The target is holo-[acyl-carrier-protein] synthase from the Terrabacteria group, and the binder is a nanobody, with each chain numbered sequentially from its first residue.

Target sequence: MKGIGIDIIEIGRIKDAVNNYGEKFLRRVYSPTEIKYCTRQKAYRIPELAVRFAAKEAYSKAMGTGIKGFGRSNRGLEWQDIEIVNNQDGKPHLSFQGKILDNVQVSLSHSRDYAVASVYVES

Starting binder sequence: QVQLVESGGGLVQPGRSLRLSCAASGYDIDDYVNAWYRQAPGKQRELVASIIGGNSSVYADSVKGRFTISRDNGKNTVYLQMNSLKPEDTAVYYCNVGGPRYWGQGTQVTVSS

The structures are predictions, and every change in binding is a computer model's score of those predicted interfaces, not a measurement.

Trial 1 makes one edit in the binder's CDR1, Tyr32Glu, and it is predicted to weaken binding by a wide margin. In the starting design, the incumbent here, Tyr32 lies against the target's loop residues Gly98 and Lys99. With Glu32 the model finds no placement it trusts, so no new contacts can be read. The likely reason is that a small charged side chain cannot replace the broad aromatic surface. The incumbent stays.

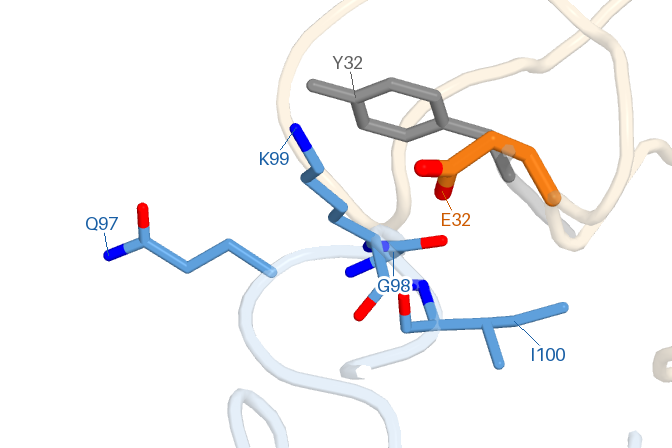
Tyr32Glu laid onto the earlier design's pose, near target residues Gly98 and Lys99, with the old side chain gray, the new one orange and the target blue. The close-ups each come from a single predicted structure, whose polar contacts are dashed; the discussion ignores those that don't recur across predictions.

Trial 2 combines Val33Ile in CDR1, Ser50Asn in CDR2 and Arg101Lys in CDR3, and the trio comes out far behind in the prediction. In the incumbent, Val33 shares a backbone hydrogen bond with target Gly98 and packs on Ile100, Ser50 hydrogen-bonds to Thr33, and Arg101 forms a salt bridge with Asp81 while lying on Gln97. No reliable pose emerges for the variant. All three edits are conservative, and nothing here shows which one does the damage. The incumbent stays.

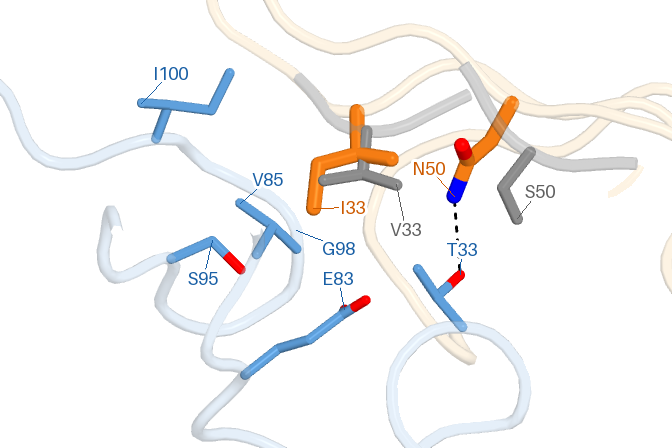
Val33Ile and Ser50Asn, near target residues Thr33, Val85, Gly98 and Ile100.

Trial 3 tests Arg101Asn alone, in CDR3, and the result is a predicted loss. Arg101 had bridged to the target's Asp81 and covered Gln97; Asn101 keeps no lasting contact with the target. Ile52 picks up some packing on Asn86, which does not make up the difference. Asn is shorter and uncharged, which probably explains why the acidic partner is left unanswered. The incumbent is unchanged.

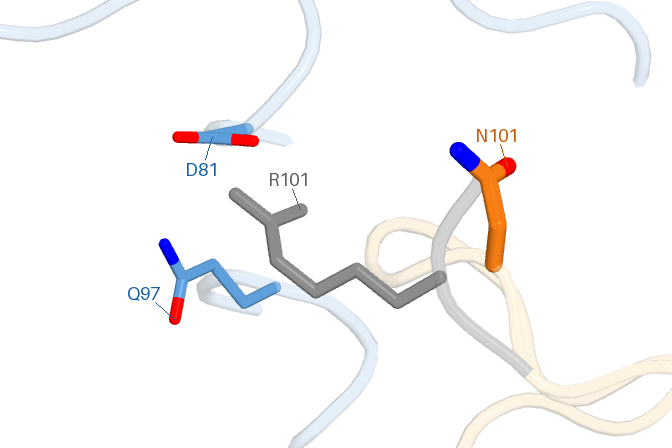
Arg101Asn, near target residues Asp81 and Gln97.

Trial 4 changes CDR2 with Ser56Ile, and the edit is predicted to impair binding. The Ser56 side chain had hydrogen-bonded to the backbone of target Asn86 and rested on Asn87. Ile56 touches more of the target, spreading over Asn86, Asn87 and Gln88, but it cannot make that hydrogen bond. Extra greasy contact on a polar patch seems a poor trade for a lost polar one. The incumbent holds.

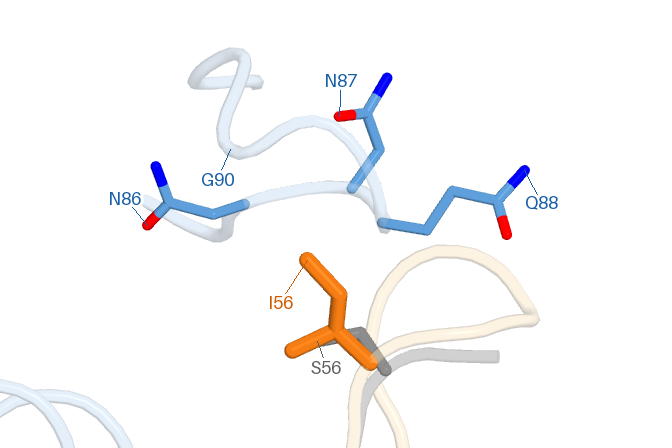
Ser56Ile, near target residues Asn86, Asn87 and Gln88.

Trial 5 makes the CDR3 edit Pro100Arg, and it is predicted to strengthen binding. Pro100 had no steady contact with the target. Arg100 lies against Gln80 and forms a salt bridge with Asp81, both on a target helix. A long, positively charged side chain plausibly suits this acidic spot, where proline offered nothing. Arg100 is carried forward in the new incumbent.

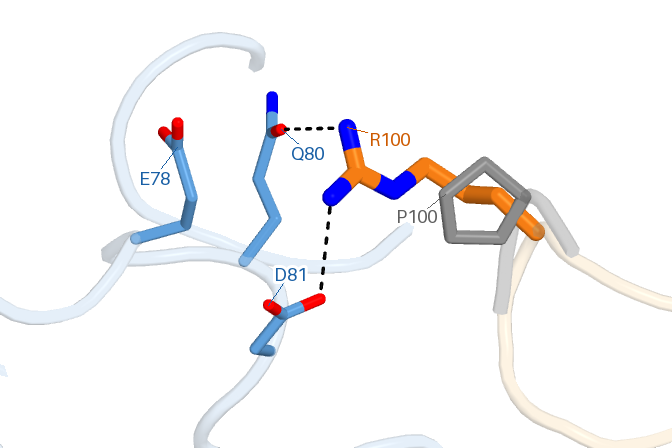
Pro100Arg, near target residues Glu78, Gln80 and Asp81.

Trial 6 brings together Tyr32Gly in CDR1 with Gly98Ser and Gly99Asn in CDR3, and the combination is predicted to destabilize the complex severely. Before the change, Tyr32 covers the target's Gly98 and Lys99, while the binder's own Gly98 and Gly99 only graze Gln97 and Gly98 of the target. Afterwards the model has no pose it can stand behind. Stripping the aromatic ring from position 32 may well contribute, but the three edits cannot be separated. The incumbent, with Arg100, stays.

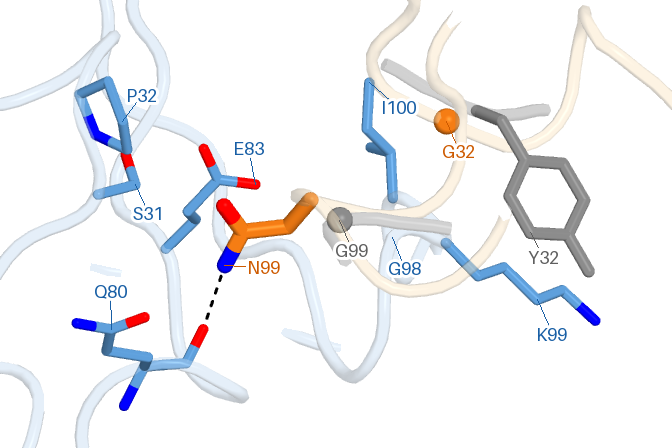
Tyr32Gly and Gly99Asn, near target residues Gln80, Gly98 and Lys99.

Trial 7 joins Asp31Val and Val33Leu in CDR1 to Arg101Ile in CDR3, and a large predicted loss follows. Position 31 keeps its backbone hydrogen bond with target Ile100. Leu33 keeps the one with Gly98 and widens its packing to Glu83, Val85, Ser95, Gly98 and Ile100, and Ser56 gains a hydrogen bond to the backbone of Gln88. Ile101, however, gives up the salt bridge to Asp81 and only skims Gln97. That lost charge pairing is the clearest deficit, though the blame may be shared. The incumbent stays.

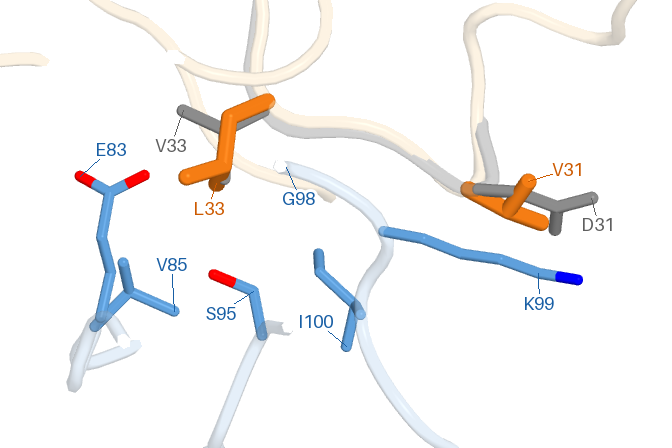
Asp31Val and Val33Leu, near target residues Val85, Gly98, Lys99 and Ile100.

Trial 8 sets Asp31Ile in CDR1, Ser56Tyr in CDR2 and Arg100Ser in CDR3 together, and the variant falls far behind in the prediction. Ile31 adds packing on Lys99 and retains its backbone bond to Ile100. Tyr56 spreads over Tyr37, Asn87 and Gln88 but loses the hydrogen bond to the Asn86 backbone. Ser100 loses both Gln80 and Asp81, and elsewhere Arg101 drops its salt bridge and Val33 its packing on Ile100. Losing positive charge opposite Asp81 probably hurts, but no single edit can be held responsible. The incumbent remains.

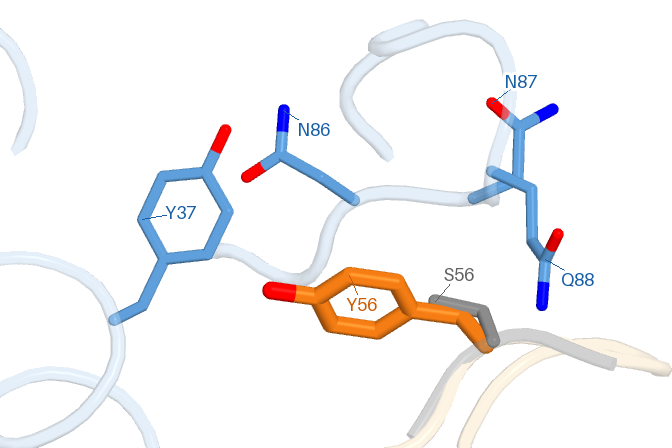
Ser56Tyr, near target residues Tyr37, Asn86, Asn87 and Gln88.

Trial 9 returns to CDR3 with Gly99Asn on its own, and this variant comes out ahead in the prediction. Gly99 had only brushed the target's Gln97 and Gly98. The Asn99 side chain hydrogen-bonds to the backbone of Gln80, even as Arg101 loses its salt bridge with Asp81. A polar side chain where there was none is the likely benefit. The failure of trial 6, which included this same edit, therefore need not be charged to Asn99. Asn99 joins Arg100 in the new incumbent.

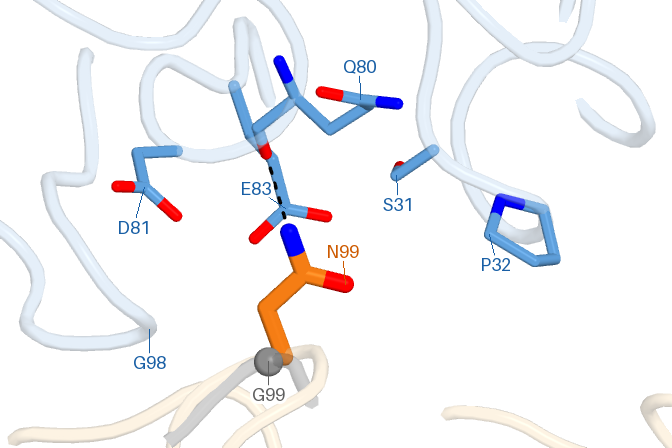
Gly99Asn, near target residues Ser31, Gln80 and Asp81.

Trial 10 repeats Tyr32Glu in CDR1, now on the improved incumbent, and binding is again predicted to be much weaker. Tyr32 still rests on the target's Gly98 and Lys99, and with Glu32 a trustworthy pose is again missing. The better CDR3 does not rescue the edit, which fits the idea that this site needs an aromatic surface more than a negative charge, even beside a lysine. The incumbent stays.

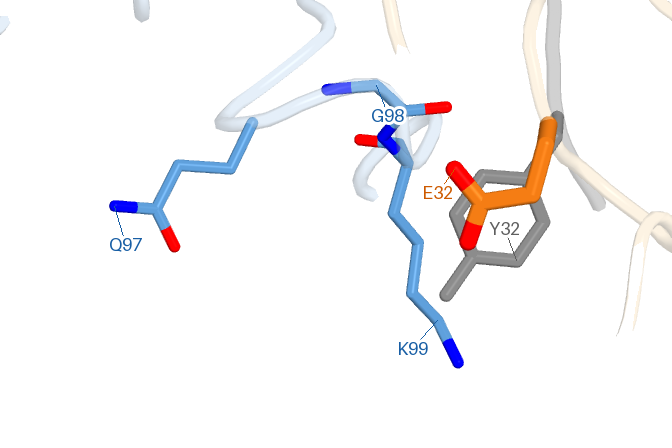
Tyr32Glu on the improved design, near target residues Gln97, Gly98 and Lys99.

Trial 11 groups Asp31Glu and Asn34Met in CDR1 with Ser57Thr in CDR2, and the set is predicted to impair binding badly. The contacts do not account for so large a drop. Glu31 keeps the backbone hydrogen bond with Ile100, and positions 34 and 57 have no steady contact with the target before or after. Val33 loses its packing on Ile100, yet Asn99 gains packing on Ser31 and Arg101 regains its bridge to Asp81. The incumbent is kept.

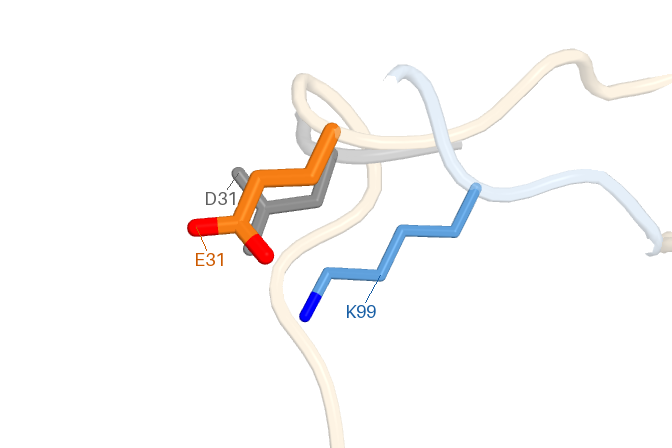
Asp31Glu, near target residue Lys99.

Trial 12 puts Val33Ile in CDR1 alongside Ile52Pro and Asn55Asp in CDR2, and the outcome is a predicted loss. Ile33 keeps its backbone bond to Gly98 but shifts its packing from Ile100 to Glu83 and Ser95. Pro52 still sits on Val85, as Ile52 did. Asp55 packs on Gln88, where the backbone of Asn55 had made a hydrogen bond. Any of these shifts could matter, and the trial does not separate them. The incumbent stays.

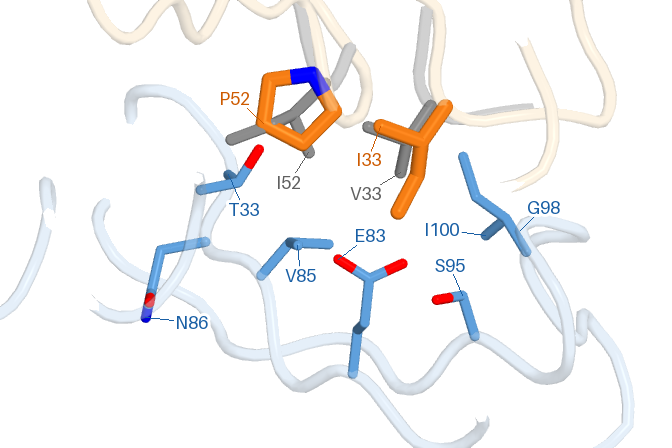
Val33Ile and Ile52Pro, near target residues Glu83, Val85, Ser95 and Ile100.

Trial 13 takes Asp31Glu alone, in CDR1, and predicted binding is essentially unchanged. The contact here is a backbone hydrogen bond with Ile100, which both residues make, so a longer side chain with the same charge understandably matters little. Arg100 also gains a hydrogen bond to Gln80. By itself, then, Glu31 does not explain the large loss in trial 11. With no clear advantage, the edit is not adopted.

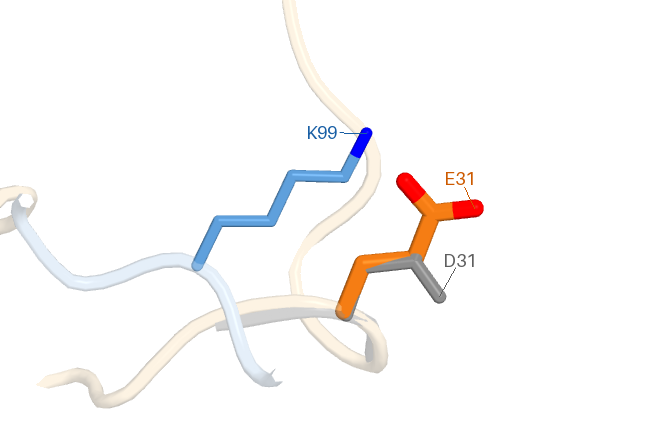
Asp31Glu as a single edit, near target residue Lys99.

Trial 14 stays at the same CDR1 position with Asp31Asn, and the prediction again shows no real difference. The backbone bond to Ile100 survives, so the side chain's charge appears unimportant here. In CDR3 the salt bridge to Asp81 passes from Arg100 to Arg101, a swap that leaves one arginine paired either way. The incumbent keeps Asp31.

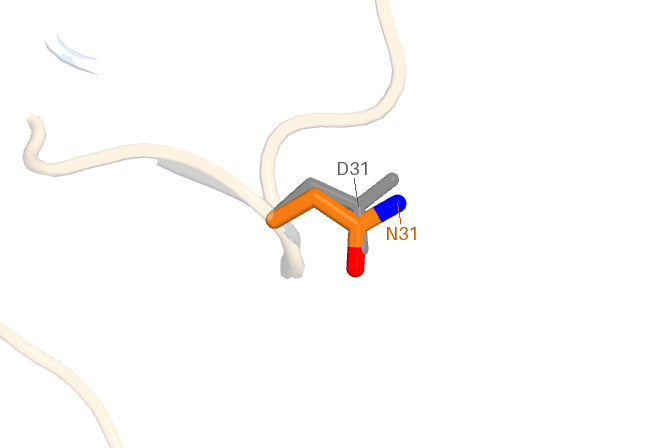
Asp31Asn, with no target residue close enough to be drawn.

Trial 15 edits the end of CDR2 with Tyr59Phe, and it is predicted to leave binding about where it was. Tyr59 makes only marginal contact with the target's Lys36, and Phe59 does the same. Removing a hydroxyl from a ring at the margin of the interface would be expected to cost little. The incumbent is retained.

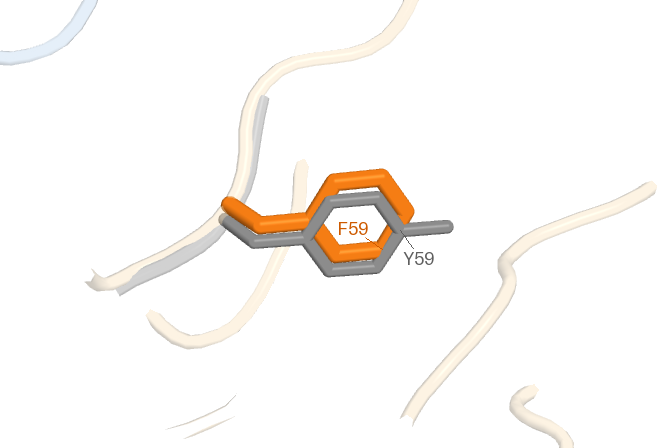
Tyr59Phe, with no target residue close enough to be drawn.

Trial 16 makes the CDR3 edit Arg101Thr, and it is predicted to destabilize the complex strongly. In this incumbent Arg101 packs on Gln97 without a steady salt bridge. Thr101 hardly reaches Gln97, and Asn99 gives up its hydrogen bond to the Gln80 backbone for packing on Ser31. The short, neutral side chain probably leaves too little at this site. The incumbent stays.

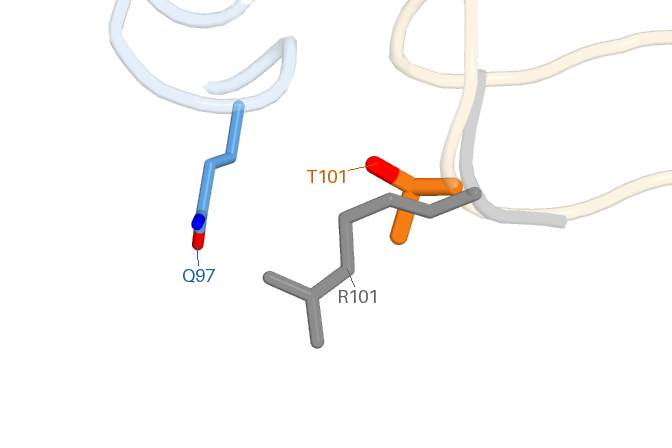
Arg101Thr, near target residue Gln97.

Trial 17 isolates Ile52Pro in CDR2, and the variant comes out behind in the prediction. Pro52 still packs on Val85, so the direct contact looks intact; the recorded loss is at Val33, which no longer packs on Ile100. Proline's smaller hydrophobic surface may fill the site less well, but the contacts give only a partial explanation. The incumbent keeps Ile52.

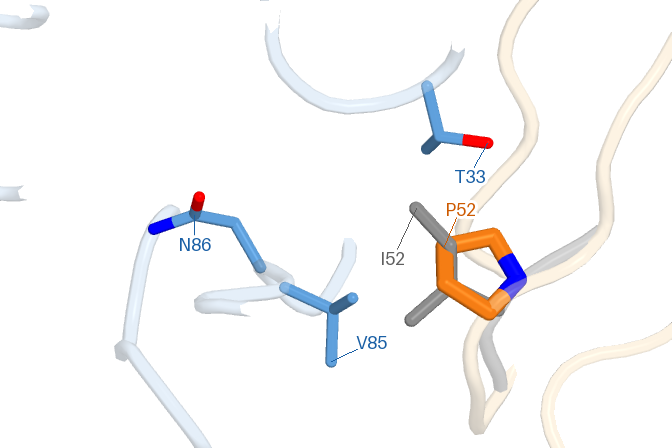
Ile52Pro, near target residues Thr33, Val85 and Asn86.

Trial 18 unites Asp31Glu and Val33Ile in CDR1 with Ile52Pro in CDR2, and binding is predicted to weaken. Glu31 and Ile33 keep their backbone bonds to Ile100 and Gly98, but Ile33 packs on Glu83 instead of Ile100. Pro52 reaches Thr33 as well as Val85. Arg100 meanwhile loses Gln80 and Asp81. Since Ile52Pro also loses alone, it is a reasonable suspect, though not a proven sole cause. The incumbent stays.

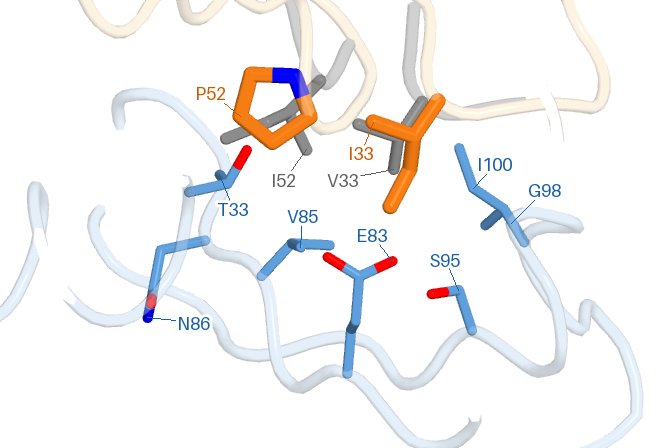
Val33Ile and Ile52Pro, near target residues Thr33, Glu83, Val85 and Ile100.

Trial 19 makes three CDR2 edits, Ser50Thr, Asn55Asp and Val58Ile, and together they give a predicted gain. Thr50 preserves both the hydrogen bond to Thr33 and the packing on it. Ile58 extends Val58's contact with Lys36 to Tyr37, as a larger hydrophobic side chain plausibly would. Asp55 loses the backbone hydrogen bond to Gln88 and only grazes it. Elsewhere Val33 adds Val85, Asn99 adds Ser31 and Arg100 adds a hydrogen bond to Gln80. The edits' shares cannot be divided, and all three are carried forward.

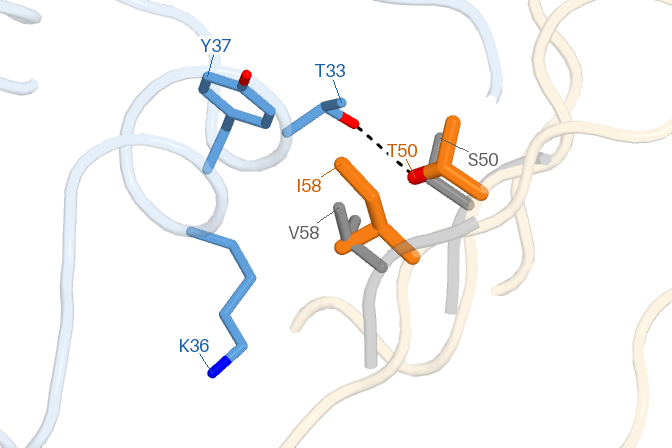
Ser50Thr and Val58Ile, near target residues Thr33, Lys36 and Tyr37.

That variant is the overall best, predicted to bind far better than the start. It carries Ser50Thr, Asn55Asp, Val58Ile, Gly99Asn and Pro100Arg.

Final binder sequence: QVQLVESGGGLVQPGRSLRLSCAASGYDIDDYVNAWYRQAPGKQRELVATIIGGDSSIYADSVKGRFTISRDNGKNTVYLQMNSLKPEDTAVYYCNVGNRRYWGQGTQVTVSS

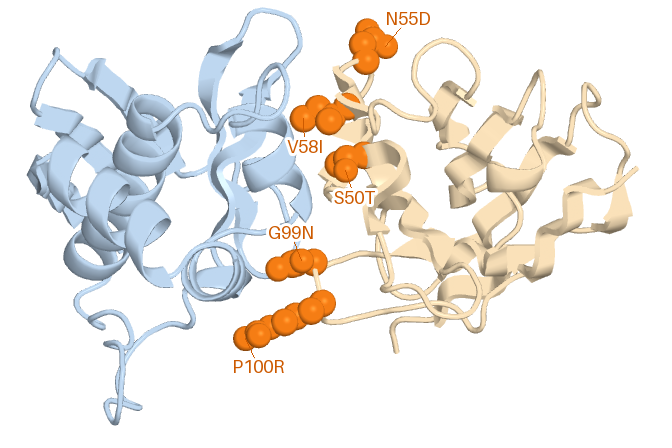
The whole final complex, with the target pale blue, the binder pale orange and the side chains that differ from the start shown as orange spheres.

What the predictions favor for this target is a positively charged CDR3 facing its acidic patch. Position 100 wants arginine, which in the final model pairs with Glu78 and hydrogen-bonds to Gln80. Position 101 also wants arginine, there paired with Asp81 and packed on Gln97; Asn and Thr each lose alone, while Lys and Ile appear only in losing combinations. Position 99 gains from the polar side chain of Asn.

In CDR1, position 32 should keep its aromatic tyrosine over Gly98 and Lys99, and glutamate is the replacement most clearly to avoid. Position 31 works through its backbone, so Asp, Glu and Asn are predicted to be nearly interchangeable. Val33 is best left alone for now, since Ile and Leu lose only in company and remain unresolved.

In CDR2, position 52 favors isoleucine over proline, and position 56 a small polar serine that can hydrogen-bond to the Asn86 backbone; Ile loses there alone, and Tyr only in a group. Thr50 and Ile58 fit the helix bearing Thr33, Lys36 and Tyr37, but their benefit is known only jointly with Asp55. Framework residues Tyr37 and Leu47 on Pro32, and Asp61 paired with Lys36, persist in the final model and are untested, so keeping them is the cautious choice.